# Reshaping a nanobody against a bacterial GIY-YIG nuclease

The starting design was a 125-residue nanobody, modelled with its CDR2 and CDR3 loops against the strands of a bacterial GIY-YIG nuclease family protein. All structures and binding changes described here were computed, with nothing measured in the lab.

Target sequence, possibly a single domain: MEYYVYVLRSTKFERNYVGFTRNVSKRLRQHKAGKNKSTKPYLSWKLLFFESFQTKAEALEREKFLKTGKGREYIKSAPWRN

Starting nanobody: QVQLQESGGGLVQPGGSLRLSCAASGLSINELYMGWFRQAPGKEREFVAMIYSGQDFTDYADSVKGRFTISRDNGKNTVYLQMDSLKPEDTAVYYCAAAPRRGLWSRAESSFDSWGQGTQVTVSS

This is the structural model for those sequences.
């Protein structure tokens, strides 16, 4: 029973996407196939990182944080930008 | 706490195959994400492949995709890197790396807490 918050970076535009899922592999394939309304205009995408949580509440709180200004600064941290 | 021991390196001709093994101790590989990095002489260590046991998620560097396969054997607490269609450019010291699977995953070298001592792979005619 694990929940994931993941962050994608567009390969063509200066954009990140923060999402929530129980299956990172499946969700990443869906994004790359153009099946998500929010990410389709900015194809293609690469996975920067993901974080795991034991509860849905923890994951949703993290997703919310990563969508704030402070969360955007955290995402810009060097290790996963490459 | 987690200890990693690589094996399976050696000398092989171009087009040949090798299988690297990384035996883990101290923690089950089900509680880790594990990967392989490599370092050629005079170059920085680079990501090769990883496996995240919580999802059966695997990831590969573009330079090895289609040629290398990462897998695991929970009974032996071991991760493997099957290396096919080897090229001289694959010559490097190969390092096994691990981090706790709960928390953060990324390809970055700094995300991994534990490292093996390396095994040499040489691809030459």
């Amino acid at each position: 029973m694990e929940y994931y918050v993941y962050v994608l970076r567009s390969t063509k535009f200066e954009r990140n996407y923060v999402g929530f899922t129980r299956n990172v592999s499946k969700r990443l394939r869906q994004h790359k196939a153009g099946k998500n309304k929010s990410t389709k205009p900015y194809l293609s995408w690469k996975l920067l990182f993901f974080e795991s949580f034991q509860t849905k509440a923890e994951a949703l709180e993290r997703e919310k944080f990563l969508k704030t200004g402070k969360g955007r600064e955290y995402i810009k941290s060097a290790p996963w930008r490459n | 706490q987690v200890q990693l021991q690589e094996s399976g390196g050696g000398l092989v001709q171009p087009g040949g195959s090798l299988r690297l093994s990384c035996a883990a101790s101290g923690l089950s590989i089900n509680e880790l994400y594990m990967g392989w990095f490599r370092q050629a002489p005079g170059k920085e260590r680079e990501f090769v492949a990883m496996i995240y046991s919580g999802q059966d998620f695997t990831d590969y560097a573009d330079s090895v995709k289609g040629r290398f396969t990462i897998s695991r054997d929970n009974g032996k607490n071991t991760v493997y890197l099957q290396m096919d269609s080897l090229k001289p450019e694959d010559t490097a010291v190969y390092y096994c790396a691990a981090a706790p699977r709960r928390g953060l995953w990324s390809r970055a070298e700094s995300s991994f807490d534990s490292w093996g001592q390396g095994t040499q792979v040489t691809v030459s005619s």

Residues are numbered sequentially along each chain, without an antibody numbering scheme. In CDR2, Tyr52 and Phe57 rested against the target's Phe50, while Gln55 reached the backbone of its Arg22 and Val24. In CDR3, Arg101 and Arg102 formed salt bridges with the target's Glu2. Gly103 and Trp105 made backbone hydrogen bonds to target Ser52 and Phe50, respectively, and Leu104 and Ser106 lay against target Trp80.

At each step, a script made replacements in the baseline, the best nanobody up to that point.

## CDR3 beside the target's Glu2 and Ser52

The first step put lysine in place of Arg102 and aspartate in place of Gly103, and the bottom line was poorer predicted binding. Lys102 kept the positive charge but lost the salt bridge to target Glu2, only grazing target Ser52. Asp103 still paired with the Ser52 backbone, though some of glycine's hydrogen bonding was gone. Either replacement could have been responsible.

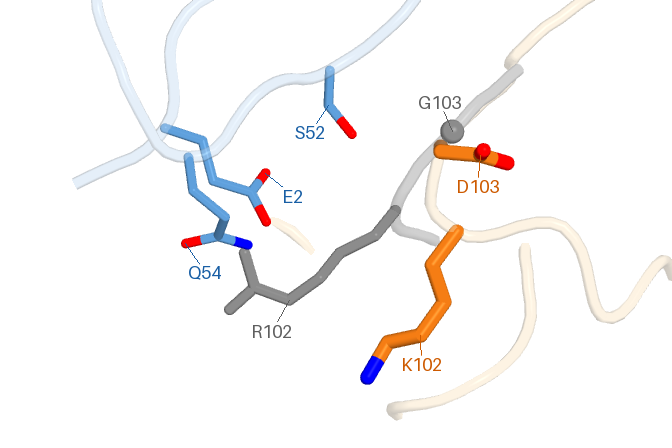
Aspartate in place of Gly103 and lysine in place of Arg102, with old side chains gray, new ones orange, and target Glu2, Ser52 and Gln54 blue. The close-ups each come from a single predicted structure, whose polar contacts are dashed; only those that persist from model to model count as bonds in the text.

With tyrosine in place of Arg101 and proline in place of Gly103, the predicted hold on the target loosened sharply. No reliable binding arrangement emerged. Tyrosine lacks the charge that paired with target Glu2, and proline has no backbone NH to offer target Ser52, so both were plausible causes.

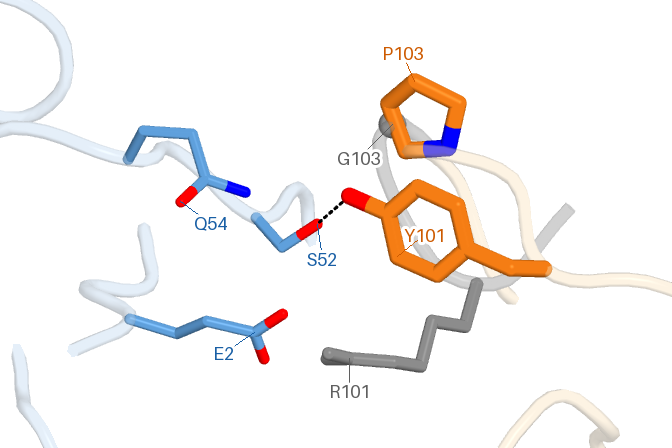
Proline in place of Gly103 and tyrosine in place of Arg101, near target Glu2, Ser52 and Gln54.

## The two loops around the target's Phe50

A variant with tryptophan in place of Gln55 and isoleucine in place of Ser106 was predicted to be a weaker binder than the baseline. Trp55 gave up glutamine's backbone bonds to target Arg22 and Val24 and spread across target Tyr4, Val24, Ser25, Leu28 and Phe50. Ile106 moved from target Trp80 to Leu47, Leu48 and Phe50. The nanobody settled differently, with Arg102 taking over the Ser52 backbone pairing from Gly103. The added hydrophobic contact apparently did not compensate for this rearrangement.

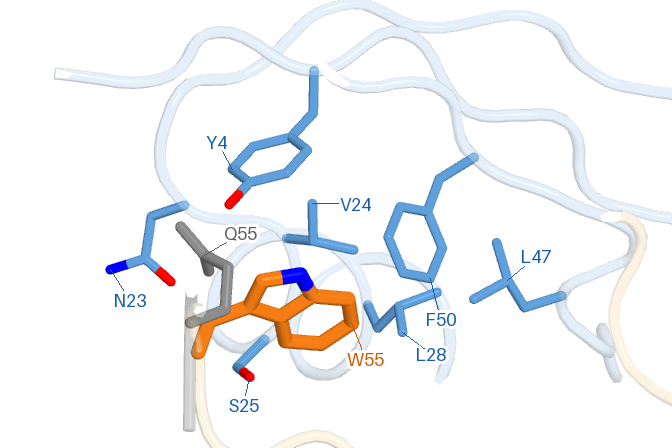
Tryptophan in place of Gln55, with target Tyr4, Asn23, Val24, Ser25, Leu28, Leu47 and Phe50.

Introducing threonine in place of Gly54 and tyrosine in place of Leu104 lowered the predicted affinity. Gly54 had only brushed target Glu2 and Tyr4, whereas Leu104 had nestled among target Phe49, Glu51 and Trp80. A bulkier ring may have fitted poorly there, but the variant's placement was too uncertain to tell.

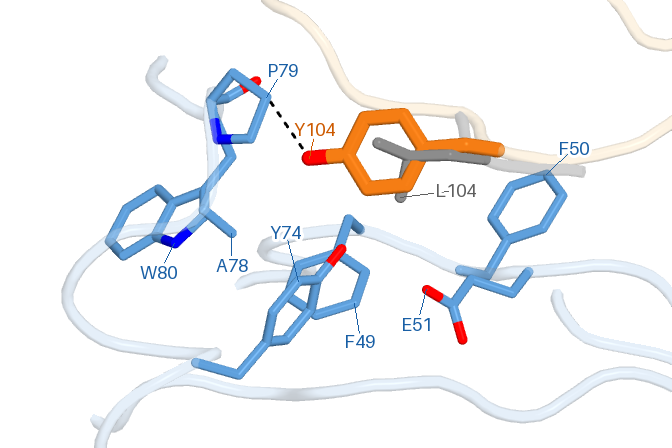
Tyrosine in place of Leu104, among target residues including Phe49, Glu51, Tyr74 and Trp80.

## The base and tip of CDR3

Tyrosine in place of Phe112 brought no real departure from the baseline's predicted affinity. Neither ring made lasting contact with the target. Elsewhere, the binder's Tyr52 gained a hydrogen bond to target Tyr4, without evident benefit.

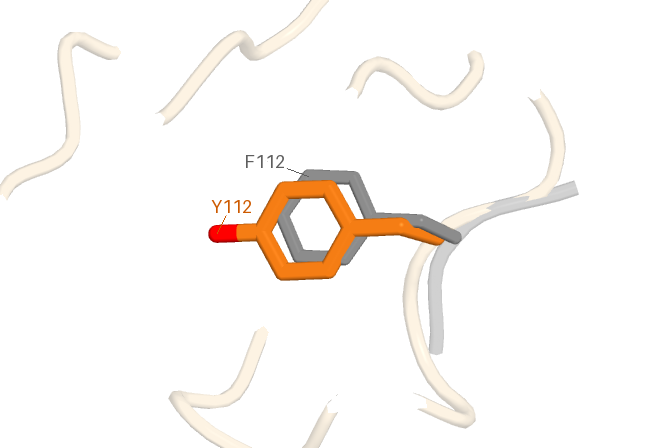
Tyrosine in place of Phe112, with no target residue close enough to draw.

For tyrosines in place of both Arg101 and Arg102, the upshot was much poorer predicted binding. The complex could not be modelled with confidence. Both arginines had paired with target Glu2, and neutral rings presumably could not supply that attraction.

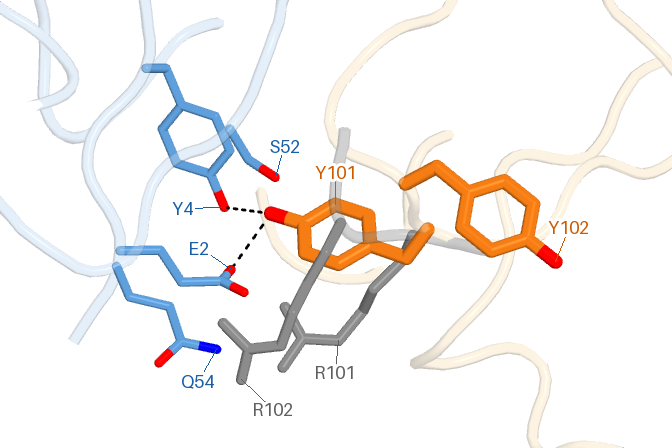
Tyrosines in place of Arg101 and Arg102, near target Glu2, Tyr4, Ser52 and Gln54.

## Around the target's Phe49 and Trp80

With isoleucine in place of Tyr52 and arginine in place of Leu104, the modelled grip loosened. Ile52 kept contact with target Phe50 but no longer reached target Tyr4. Arg104 retained leucine's neighbours and added a hydrogen bond to target Tyr74, while the binder's Trp105 lost touch with target Phe49. A charged group may have been costly in these largely aromatic surroundings, though the two replacements could not be separated.

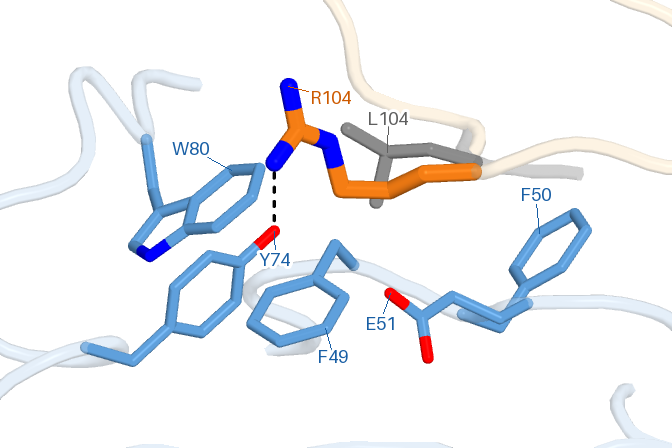
Arginine in place of Leu104, with target Phe49, Phe50, Glu51, Tyr74 and Trp80.

The variant carrying lysine in place of Arg102 and asparagine in place of Ser106 came out as a weaker binder in the prediction, with no dependable position on the target. Lysine may again have missed target Glu2, or asparagine may have been too large for serine's spot against target Trp80.

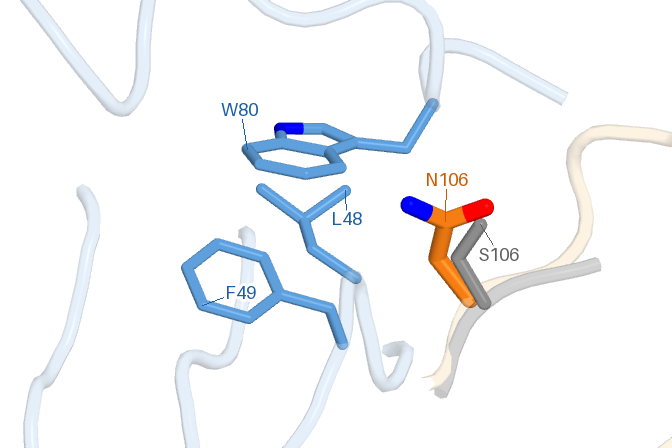
Asparagine in place of Ser106, beside target Leu48, Phe49 and Trp80.

## Gln55 and Gly103 along the target's backbone

Introducing glycine in place of Gln55 kept the predicted affinity about level. Glutamine's contacts with target Tyr4 and Asn23 disappeared, as did its hydrogen bonds to the target backbone, while the binder's Tyr52 gained a bond to target Glu2. Either that compensated, or glutamine had contributed less than its contacts implied. Gln55 stayed in the baseline.

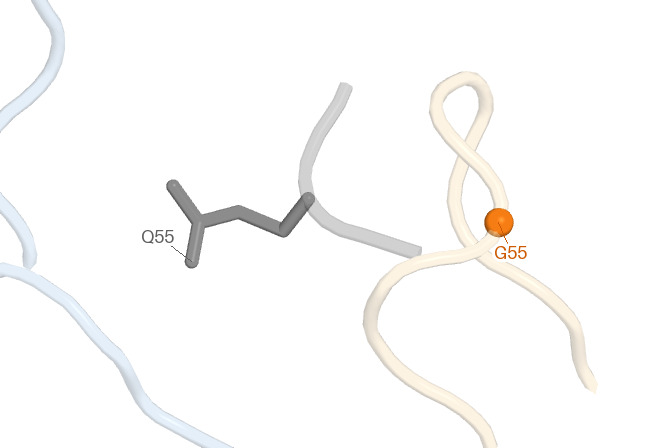
Glycine in place of Gln55, with the old binder laid onto the new pose and no target residue close enough to draw.

Proline in place of Gly103, this time alone, registered a decline in predicted affinity, and the binding mode became uncertain. Proline's missing NH and rigid ring probably disrupted the pairing with target Ser52. The drop was smaller than when Arg101 had also been replaced, suggesting that the arginine mattered in its own right.

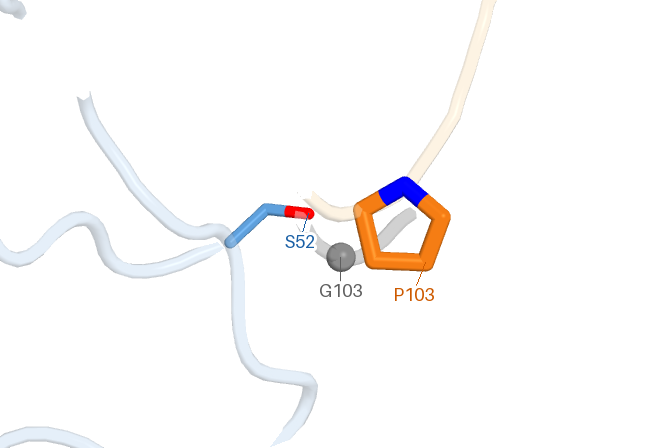
Proline in place of Gly103, next to target Ser52.

Glutamate in place of Gln55, together with leucine in place of Gly103, meant far poorer predicted binding. No convincing complex formed. Glutamate cannot donate hydrogen bonds to backbone carbonyls as glutamine can, and leucine added branched bulk beside target Ser52. Since glycine had been tolerated at 55, any harm from glutamate more likely came from its charge than from lost bonds alone.

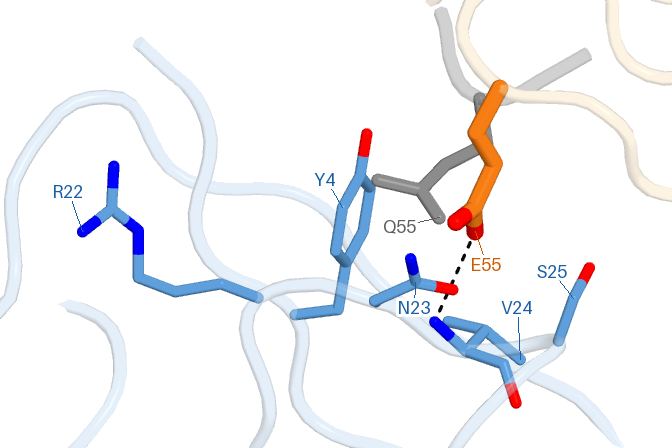
Glutamate in place of Gln55, near target Tyr4, Arg22, Asn23, Val24 and Ser25.

With glutamate in place of Gln55 and serine in place of Pro100, the computed hold slackened, and the nanobody's position was again unresolved. Pro100 had no consistent target contact but may have braced CDR3. Glutamate was common to both of these steps, which made it suspect without isolating its effect.

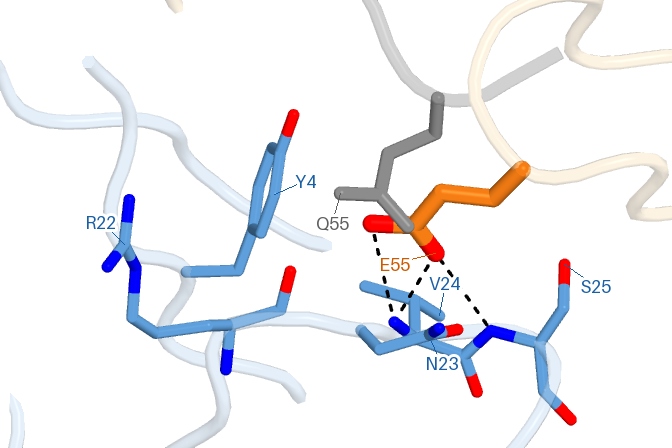
Glutamate in place of Gln55, shown with the target's Tyr4 and its stretch from Arg22 to Ser25.

## The target's Tyr4 and C-terminal tail

The variant with leucine in place of Tyr52 was predicted to bind neither more strongly nor more weakly, and it was not kept. Leucine touched target Tyr4 and Phe50 as tyrosine had, and the binder's Tyr33 joined in against Phe50, while Trp105 lost target Phe49. Position 52 appeared to need hydrophobic bulk more than a hydroxyl.

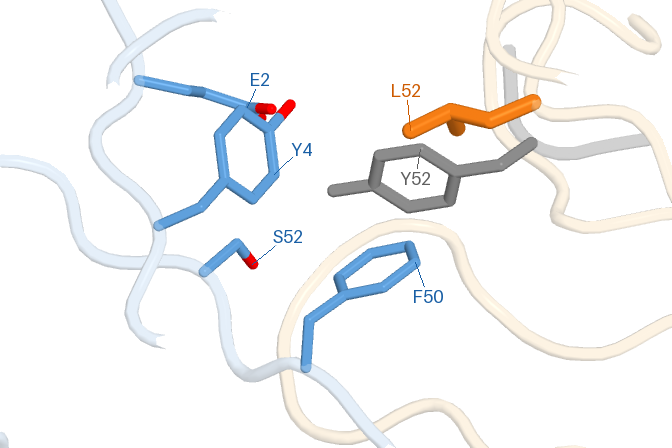
Leucine in place of Tyr52, with target Glu2, Tyr4, Phe50 and Ser52.

Introducing phenylalanine in place of Tyr52 and proline in place of Arg107 raised the predicted affinity, and this became the baseline. Phe52 only skimmed target Tyr4 and Phe50, with the binder's Tyr33 again meeting Phe50. Where Arg107 had found no regular partner, Pro107 lay against target Arg81 and made a backbone bond to target Asn82, which the binder's Arg45 and Phe47 also reached. Proline may have stiffened the loop and removed a positive charge near Arg81, but neither replacement was tested alone.

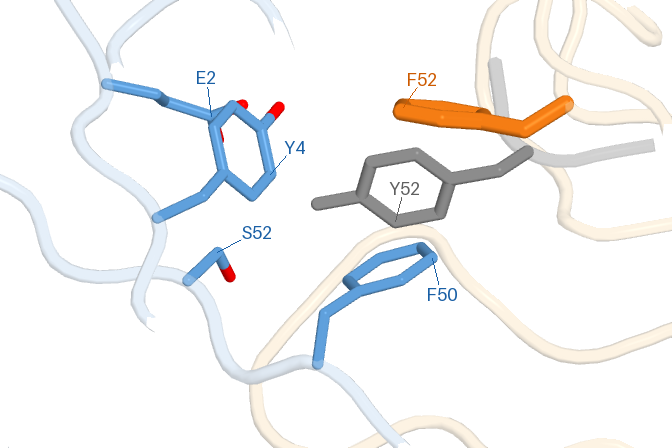
Phenylalanine in place of Tyr52, with target Glu2, Tyr4, Phe50 and Ser52.

## Along CDR3 again

Glutamine in place of Arg101 and glycine in place of Leu104 marked a steep decline from the new baseline in predicted affinity. The modelled placement was unreliable. The pair removed both the charge facing target Glu2 and the side chain lying among target Phe49, Glu51 and Trp80, and either loss could have mattered.

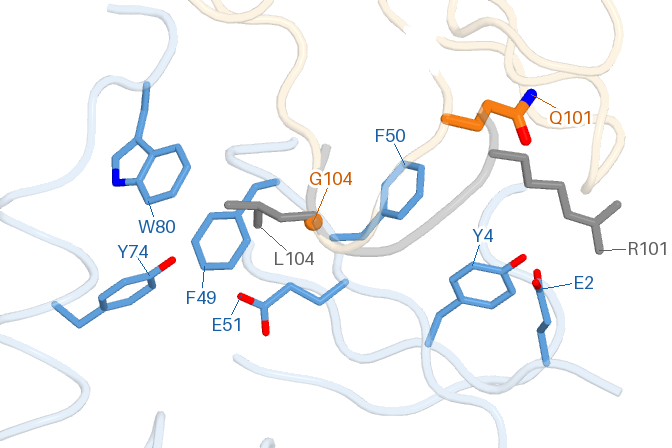
Glycine in place of Leu104 and glutamine in place of Arg101, with target residues including Glu2, Phe49, Glu51 and Trp80.

The bottom line on lysine in place of Gly103 was essentially unaffected predicted binding, so glycine stayed. Lys103 preserved the backbone pairing with target Ser52. The binder's Ala108 gained a backbone bond to target Trp80, while Gln55 lost its bonds to the target backbone. Position 103 could therefore accept a side chain, and a flexible, positive one may have suited the nearby target Glu51.

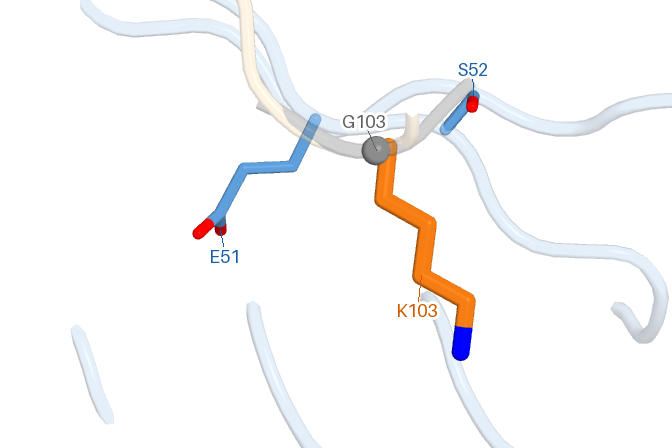
Lysine in place of Gly103, beside target Glu51 and Ser52.

With tyrosine in place of Phe112, now alongside Phe52 and Pro107, the predicted hold tightened greatly, and the variant became the baseline. Residue 112 still made no sustained target contact. However, the binder's Met50 met target Phe50 and Ala108 paired with the backbone of target Trp80, while Arg45 and Phe47 released target Asn82. The effect was presumably indirect, perhaps through the shape of CDR3. Because the same replacement had been neutral earlier, its benefit seemed to depend on the intervening changes.

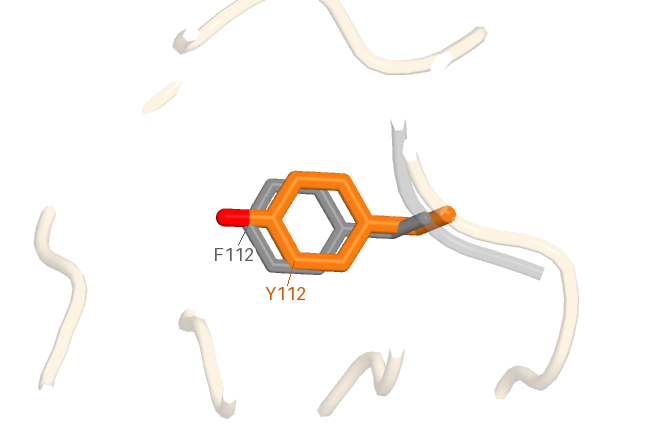
Tyrosine in place of Phe112, too far from the target for any of its residues to be drawn.

A variant built with threonine in place of Ser106 was predicted to be a far weaker binder. Like serine in this baseline, threonine touched target Phe49 and Trp80 and hydrogen-bonded to the Trp80 backbone. The binder's Tyr60 lost its backbone bond to target Arg81, but other contacts appeared, including Pro107 against Trp80. The extra methyl group may have strained the fit, though the contacts did not explain so large a drop.

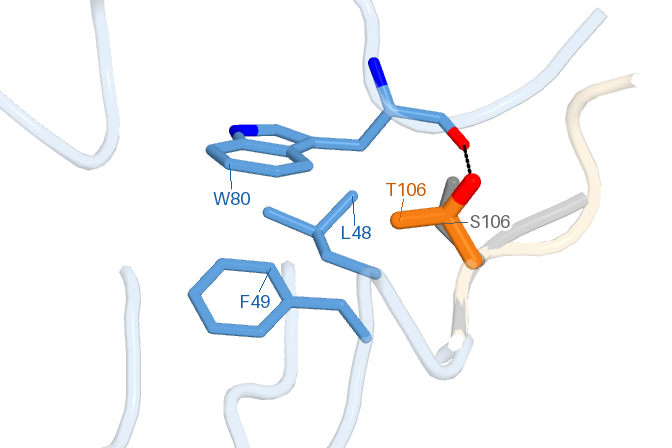
Threonine in place of Ser106, beside target Leu48, Phe49 and Trp80.

## What the predictions favor at this interface

The best design carried phenylalanine in place of Tyr52, proline in place of Arg107 and tyrosine in place of Phe112. Its interface was modelled with confidence, and its predicted binding was far better than that of the starting design.

Final nanobody: QVQLQESGGGLVQPGGSLRLSCAASGLSINELYMGWFRQAPGKEREFVAMIFSGQDFTDYADSVKGRFTISRDNGKNTVYLQMDSLKPEDTAVYYCAAAPRRGLWSPAESSYDSWGQGTQVTVSS

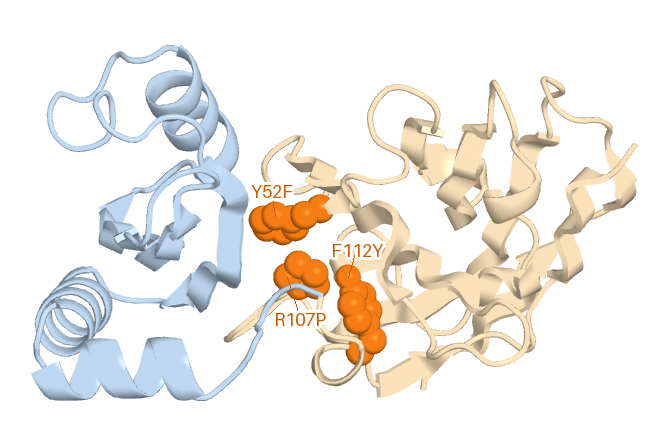
The whole final complex, with the target pale blue, the binder pale orange, and side chains that differ from the start as orange spheres.

The predictions favored a hydrophobic cover for the target's Phe50, supplied by the binder's Tyr33, Met50, Phe57 and Trp105, with a nonpolar residue at 52 reaching target Tyr4. They also favored CDR3 backbone pairing with target Phe50, Ser52 and Trp80, with glycine or lysine at 103. Arg101 facing target Glu2 and Leu104 among target Phe49, Glu51 and Trp80 looked worth keeping, although neither was replaced alone.

Near the target's tail, the preferred arrangement was a small serine at 106 and proline at 107, with the binder's Asp59 forming a salt bridge to target Arg81. In that setting, tyrosine at 112 helped without directly engaging the target.

The clearest things to avoid were proline at 103 and even slightly more bulk at 106. Paired replacements also cast doubt on glutamate at 55, on lysine or tyrosine at 102, and on removing the positive charge at 101.